# Shaping a minibinder against a phosphopantetheine-binding protein

The target was a phosphopantetheine-binding protein from Pseudomonadota, or possibly one domain of it. Its binding site spanned helices and loops, with methionine, leucine and phenylalanine side chains bordered by polar and charged groups.

Target sequence: MSDPLTLARMRADIARQLGEAPEDIGDDDDLMDLGLDSMRVLGLVMKWGESGLPLEFSHLAEHTTLAGWWRVVQDLQQKIA

Starting binder, 66 residues: PSERERAERAVERARRDVRAGRISLEAAARDIMRDHPYLRGFEREYGSDRVRSALESIIRFVAARQ

The predicted pose of the binder on its target:
Amino acid sequence: MSDPLTLARMRADIARQLGEAPEDIGDDDDLMDLGLDSMRVLGLVMKWGESGLPLEFSHLAEHTTLAGWWRVVQDLQQKIA
Amino acid sequence: PSERERAERAVERARRDVRAGRISLEAAARDIMRDHPYLRGFEREYGSDRVRSALESIIRFVAARQ
């Protein structure tokens, strides 16, 4: 894993999935309300796990916000750092 | 409906079917991958095993939370 995932990259990737600008994705917005369905989340999990991050859907499923997802990713990245 | 929306509806149906015991988790994921072109790009890029594992997790999570 040469480049760790950042909050900014996660926001940009979510925005791209939804067809929104990154500034329209608030840290505490409910991502399902914004339209981030399971198929879109599948794509994000696949993309964010490309470099060996052991990210699974179950890690994200207990949270509905970017802030919550970022904390999960941070914890996972610290474990493999 | 778009290909993504059709796949999403299929996942929602699979969650109900697995919870009811009408189909196994593995069979549900395999059927979705077979029947829904939306997943072909992911399979090509990440491999069928990775996509199936991710789908099983998506279906299982809802079933486990019931």
């Amino acid at each position: 894993m040469s480049d760790p995932l950042t909050l900014a990259r996660m926001r940009a990737d979510i925005a791209r999935q939804l067809g929104e600008a990154p500034e329209d994705i608030g840290d505490d917005d409910d991502l399902m309300d914004l339209g981030l369905d399971s198929m879109r989340v599948l794509g994000l999990v696949m993309k964010w796990g490309e470099s060996g991050l052991p990210l699974e859907f179950s890690h994200l499923a207990e949270h509905t916000t970017l802030a919550g997802w970022w904390r999960v990713v941070q914890d996972l990245q610290q474990k493999i750092a | 409906p778009s290909e993504r929306e059709r796949a999403e509806r299929a996942v929602e149906r699979a969650r109900r079917d697995v919870r009811a015991g009408r189909i196994s988790l593995e069979a549900a994921a395999r059927d979705i991958m077979r029947d829904h072109p939306y997943l072909r790009g992911f399979e090509r890029e990440y491999g069928s095993d990775r996509v199936r594992s991710a789908l099983e997790s998506i279906i299982r999570f809802v079933a486990a939370r019931q």

Every structure and outcome here was computed, with no affinity measurement behind it. A script made each variant by applying changes to the incumbent, the best design so far. Each was compared with that incumbent, and only beneficial variants were carried forward.

## Along the target's methionines

Y38F, in binder helix 3, was predicted to be neutral. Either ring rested against target Met39, suggesting that the tyrosine hydroxyl added little beside this nonpolar side chain.

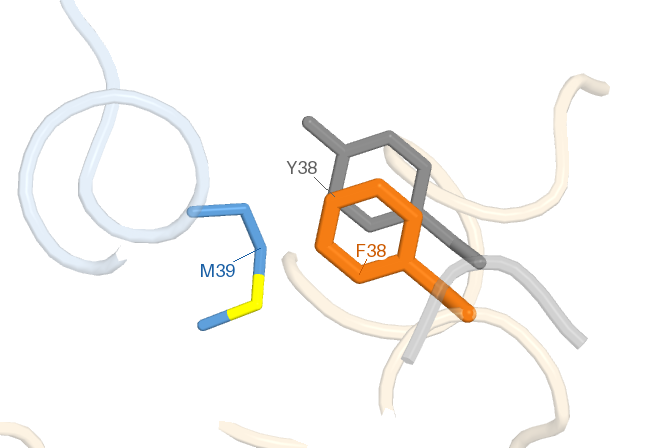
Y38F beside target Met39, with the old side chain gray, the new one orange and the target residue blue. These views use one predicted model apiece and draw its polar contacts as dashes; some don't hold up in repeat predictions, and the text doesn't count them.

R50Y, in helix 4, was predicted to be deleterious. Arginine had lain against target Met46; tyrosine kept that contact and hydrogen-bonded to the nearby target backbone. However, hydrogen bonds from binder Arg15 to target Ser38 and binder Tyr46 to target Glu50 disappeared. New contacts did not guarantee a better design.

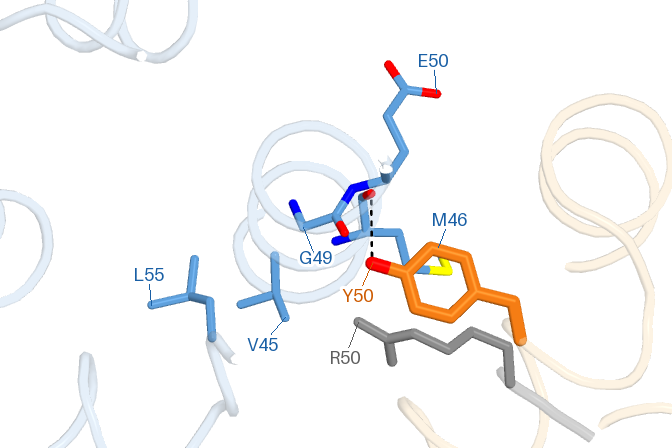
R50Y with target Met46, Gly49 and Glu50.

For F42L+F61V, in helices 3 and 4, the prediction was neutral. Binder Leu42 still met target Leu42 but lost Gly43, while binder Val61 kept target Phe57 and added Ser58. Smaller hydrophobic side chains apparently sufficed in this pairing.

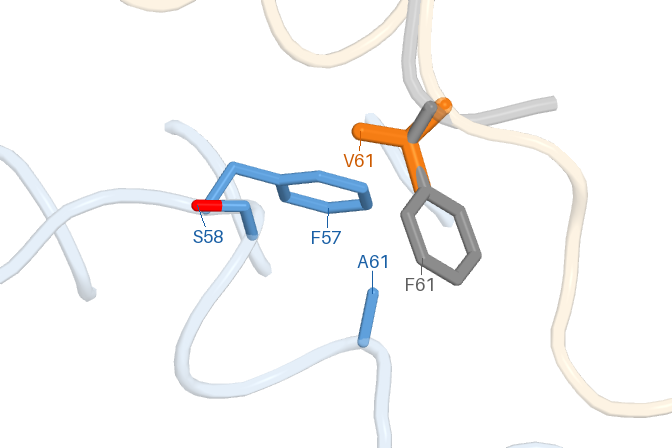
F61V with target Phe57, Ser58 and Ala61.

## Helix 1 and the patch around target Asp37

The charge reversal E8K, in helix 1, was predicted to be deleterious. Glutamate had hydrogen-bonded to the target's Ser38 side chain and the backbone of Ser38 and Met39, despite lying near acidic Asp37. Lysine merely touched target Asp37. Accepting those bonds probably mattered more than avoiding a like charge.

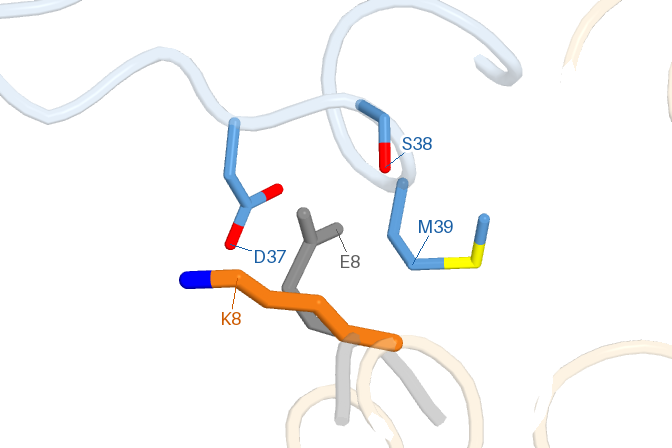
E8K with target Asp37, Ser38 and Met39.

R4V+R50M+R65K, spanning helices 1 and 4, was predicted to be strongly deleterious. Binder Arg4 had formed a salt bridge with target Asp37 and lain along Met39 and Arg40; valine retained only Met39. Binder Met50 scarcely reached target Met46, and position 65 had no stable contact either way. No single change could be blamed.

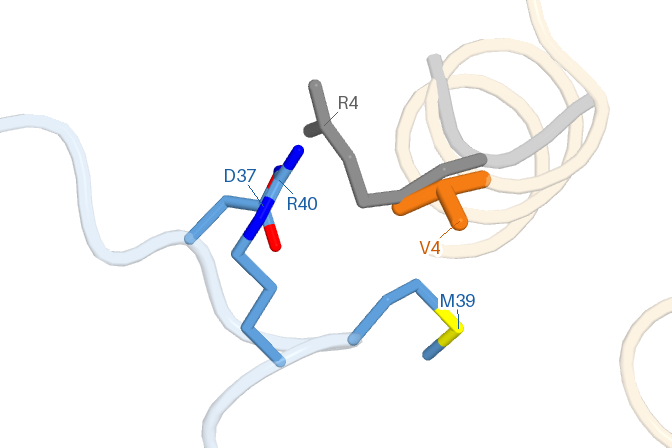
R4V with target Asp37, Met39 and Arg40.

R4K alone drew a strongly deleterious prediction. Lysine preserved the salt bridge and the contact with target Met39, but no longer lay against target Arg40, and binder Arg15 lost its hydrogen bond. Arginine's broad, flat tip may have supplied a fit that charge alone could not.

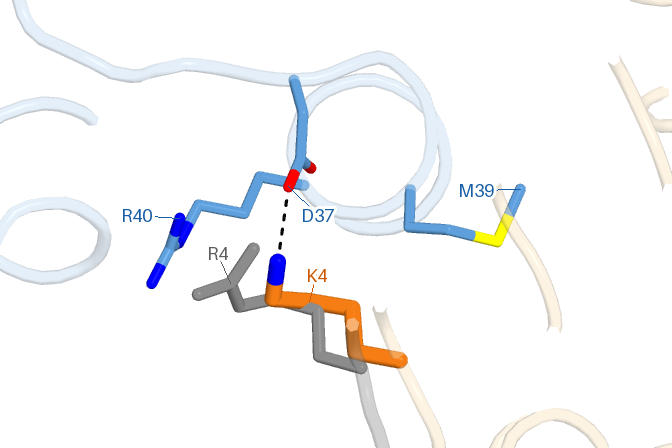
R4K with target Asp37, Met39 and Arg40.

E8F+F42L+I58L, across helices 1, 3 and 4, was predicted to be strongly deleterious. Phenylalanine touched target Ser38 but could make none of glutamate's hydrogen bonds. Binder Leu42 only grazed the target, and binder Leu58 traded target Leu42 for Ser38. Both polar and hydrophobic losses may have contributed.

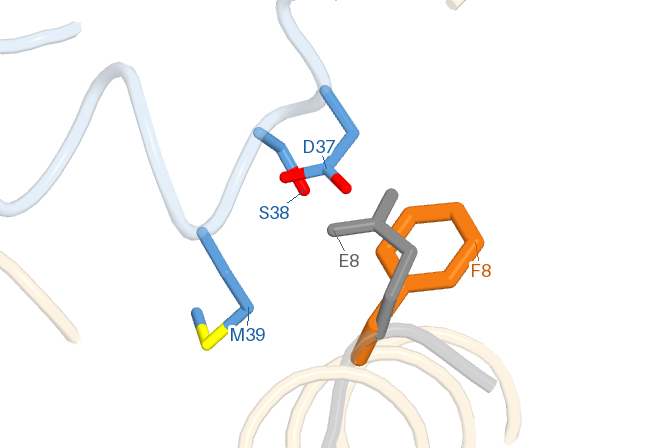
E8F with target Asp37, Ser38 and Met39.

## Around target Met46 and Glu50

For V11A+R15T+Y46E, in helices 1 and 3, the prediction was strongly deleterious. The binder could not be placed reliably, so its new contacts were unknown. Tyrosine had touched target Met46 and hydrogen-bonded to Glu50, which a glutamate might repel, but the helix 1 changes could also have mattered.

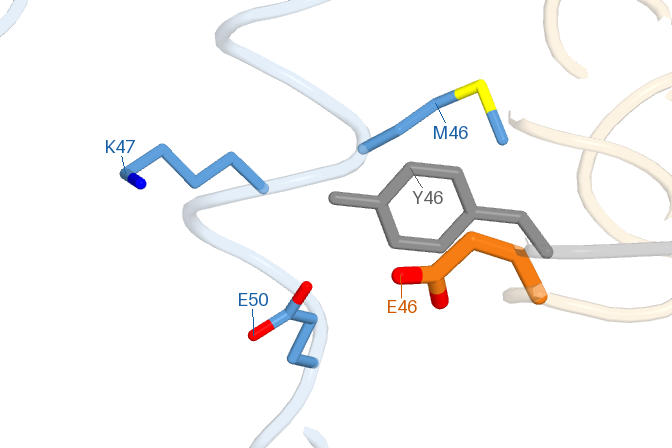
Y46E with target Met46, Lys47 and Glu50.

V11L+R50E was predicted to be deleterious. Leucine reached target Met39 more fully than valine had, and glutamate still touched target Met46, while binder Tyr46 lost its hydrogen bond. These contacts did not clearly explain the result.

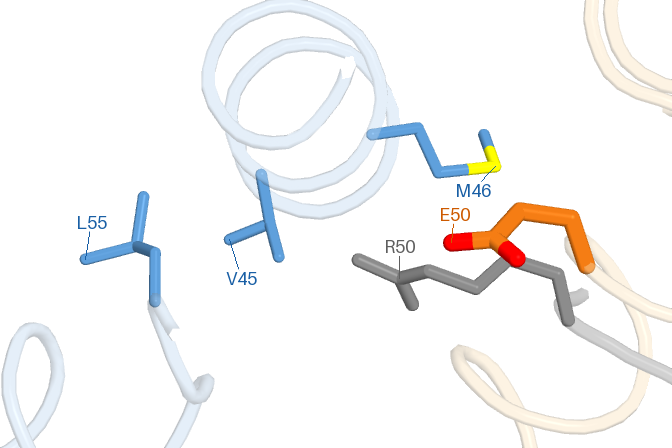
R50E with target Val45, Met46 and Leu55.

## Helix 4 beside target Ser58

S57Q, in helix 4, was predicted to be beneficial, and this variant became the incumbent. Serine had only brushed target Phe57, whereas glutamine hydrogen-bonded to both the side chain and backbone of target Ser58. Its extra length probably carried a polar group across the gap.

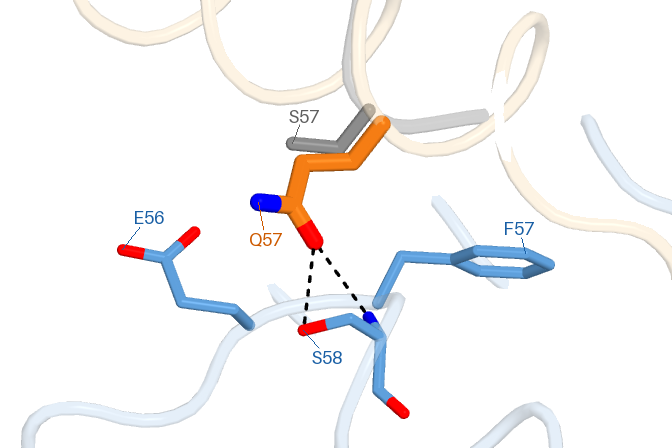
S57Q with target Glu56, Phe57 and Ser58.

## Target Met39 and its surroundings

R4N+R65E was predicted to be strongly deleterious. Asparagine hydrogen-bonded to target Arg40 but gave up the salt bridge to Asp37. In the new incumbent, binder Arg65 had touched target Met32 and formed salt bridges with Asp30 and Asp33; glutamate held none of these. Both changes removed positive charge near target acids, a plausible cost.

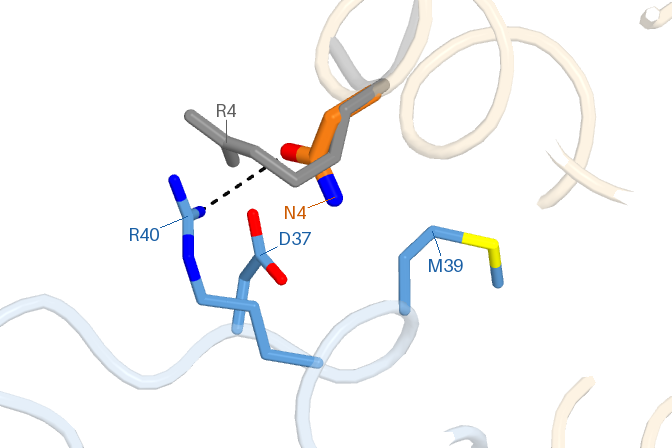
R4N with target Asp37, Met39 and Arg40.

The pair R15A+Y38F was predicted to be beneficial, and both changes were kept. Alanine gave up arginine's hydrogen bond to target Ser38, so that bond appeared dispensable, while phenylalanine stayed against target Met39. Elsewhere, binder Phe42 reached target Met46 and binder Gln57 hydrogen-bonded to target Glu56, though some other helix 4 contacts were lost. Y38F had been neutral earlier, hinting at a role for R15A, which was never tried alone.

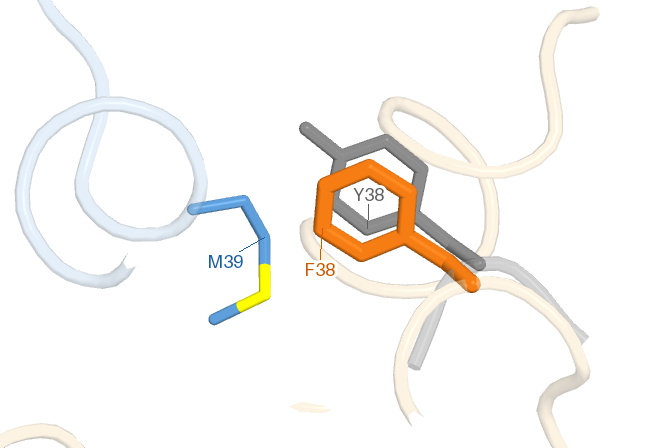
Y38F with target Met39.

A7S, in helix 1, came out neutral in the prediction. Serine sat against target Met39 as alanine had, and its hydroxyl found no target partner.

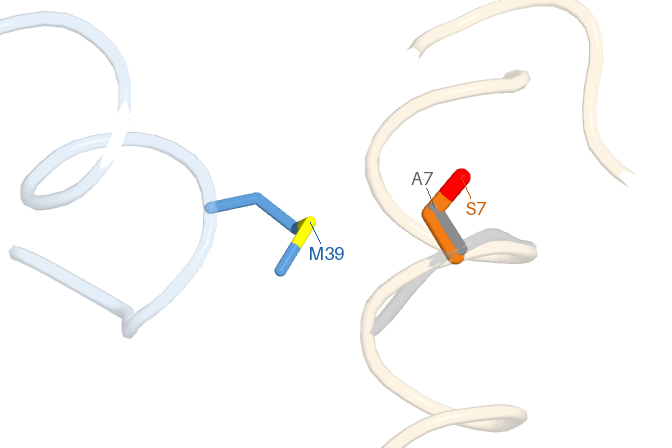
A7S with target Met39.

R4Y+E8F was predicted to be strongly deleterious. Both rings touched the target, but the salt bridge to its Asp37 and the hydrogen bonds to its Ser38 and Met39 vanished. Aromatic bulk seemed a poor substitute for those polar interactions.

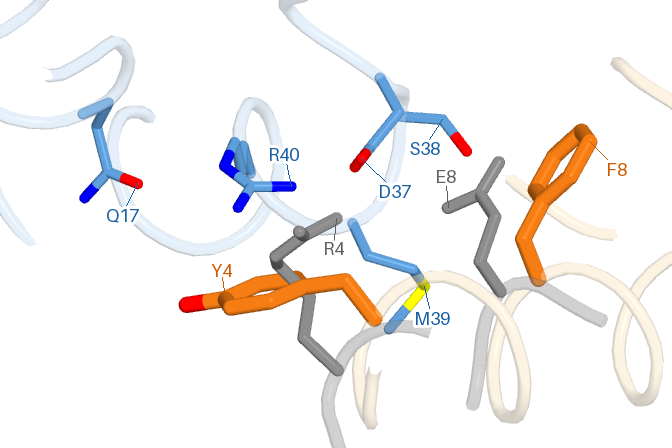
R4Y+E8F with target Asp37, Ser38, Met39 and Arg40.

With F38L, the predicted effect was neutral, so phenylalanine stayed. Leucine also met target Met39, suggesting that a ring was optional. Binder Arg4 lost its salt bridge amid other shifts, another hint that charge pairing alone did not explain its value.

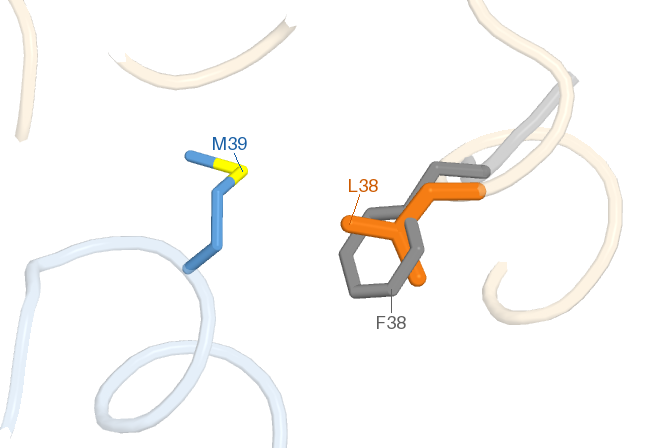
F38L with target Met39.

## Between target Met46 and Phe57

A54K, in helix 4, was predicted to be strongly deleterious. Alanine had hardly reached target Leu42 and Met46; lysine met target Val45 and Met46 and hydrogen-bonded to the Leu55 backbone. Binder Gln57, however, lost bonds to target Glu56 and the Ser58 backbone, and binder Phe42 left target Met46. The long side chain may have disturbed its neighbours.

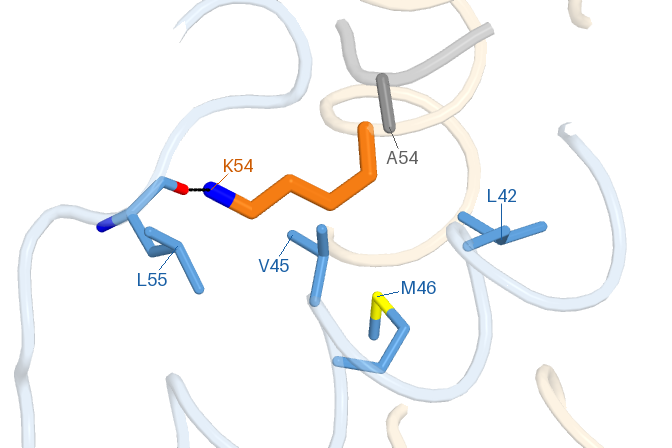
A54K with target Leu42, Val45, Met46 and Leu55.

R9A+A54Q+F61V was predicted to be beneficial and became the incumbent. Glutamine nestled among target Leu42, Val45 and Met46 and hydrogen-bonded to Glu56 and the Phe57 backbone. Unlike lysine, its amide can both donate and accept, which may have suited this loop. Binder Arg50 also gained a salt bridge to target Glu56. Position 9, in helix 1, had no lasting target contact, and valine kept phenylalanine's partners. The contacts pointed toward A54Q, but no variant isolated it.

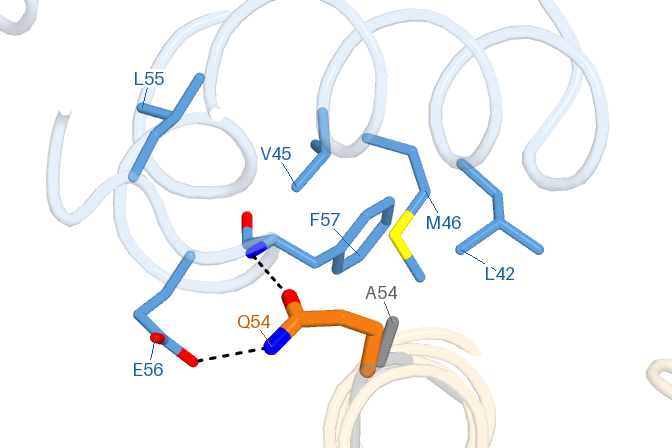
A54Q with target Leu42, Val45, Met46, Glu56 and Phe57.

For A7W+R50M+R65I, the prediction was strongly deleterious. Methionine lost arginine's bonds to target Glu56 and the Leu55 backbone, and isoleucine let go of target Met32 and Ala61. Tryptophan hydrogen-bonded to target Ser38 but may have crowded binder Arg4, which came away from target Met39 and Arg40.

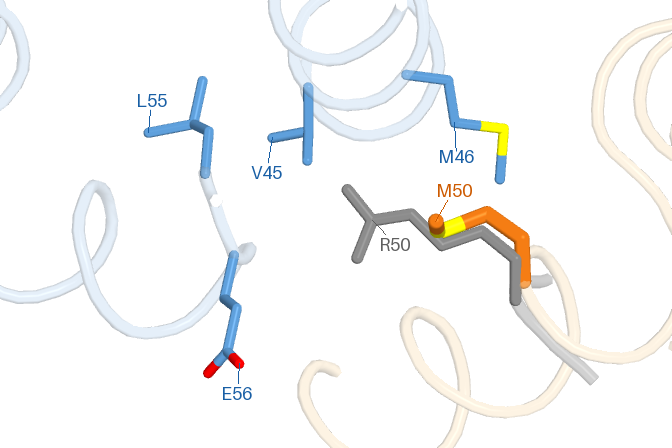
R50M with target Met46, Leu55 and Glu56.

E8R+Y46R+Q57D was predicted to be strongly deleterious. Binder Arg8 lacked glutamate's hydrogen bonds, and binder Arg46 bonded to the target's Met46 backbone instead of Glu50. Aspartate still engaged target Ser58, but replaced a hydrogen bond to Glu56 with a nearby like charge. Any of these could have contributed.

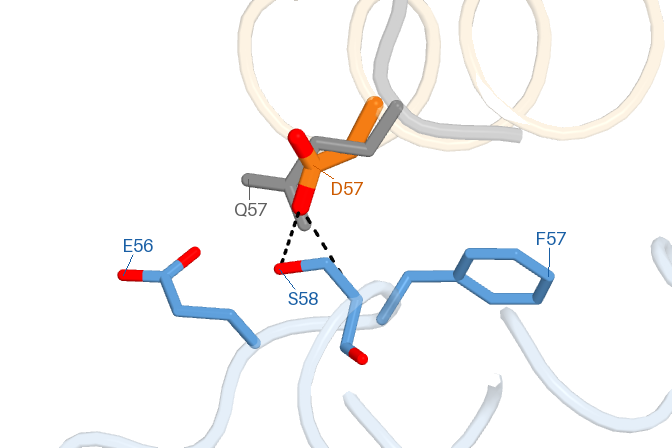
Q57D with target Glu56, Phe57 and Ser58.

## The whole interface

The best design carried R9A+R15A+Y38F+A54Q+S57Q+F61V, a combination predicted to be strongly beneficial relative to the start, with a confidently modelled interface.

Final sequence: PSERERAEAAVERAARDVRAGRISLEAAARDIMRDHPFLRGFEREYGSDRVRSQLEQIIRVVAARQ

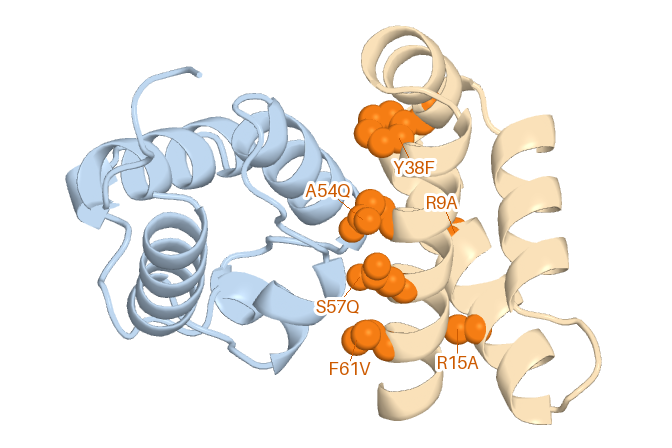
The final complex, with the target pale blue, the binder pale orange and side chains that differ from the start as orange spheres.

In binder helix 1, the predictions favored Arg4 across target Asp37, Met39 and Arg40, Glu8 accepting hydrogen bonds around target Ser38, and a small residue at position 7. Hydrophobic side chains at binder positions 38, 42, 46, 58 and 61 covered target Met39, Leu42, Met46 and Phe57, with some freedom of size at 38, 42 and 61. In helix 4, the favored design had glutamines at 54 and 57 bonding to target Glu56 through Ser58, flanked by arginines at 50 and 65.

The predictions disfavored lysine at binder positions 4, 8 and 54, and every variant that replaced binder Arg4, Glu8, Tyr46, Arg50 or Arg65, although Tyr46 and Arg65 were only changed alongside other residues. Overall, they favored covering the target's nonpolar centre and adding hydrogen bonds at its edge while keeping Arg4 and Glu8 in place.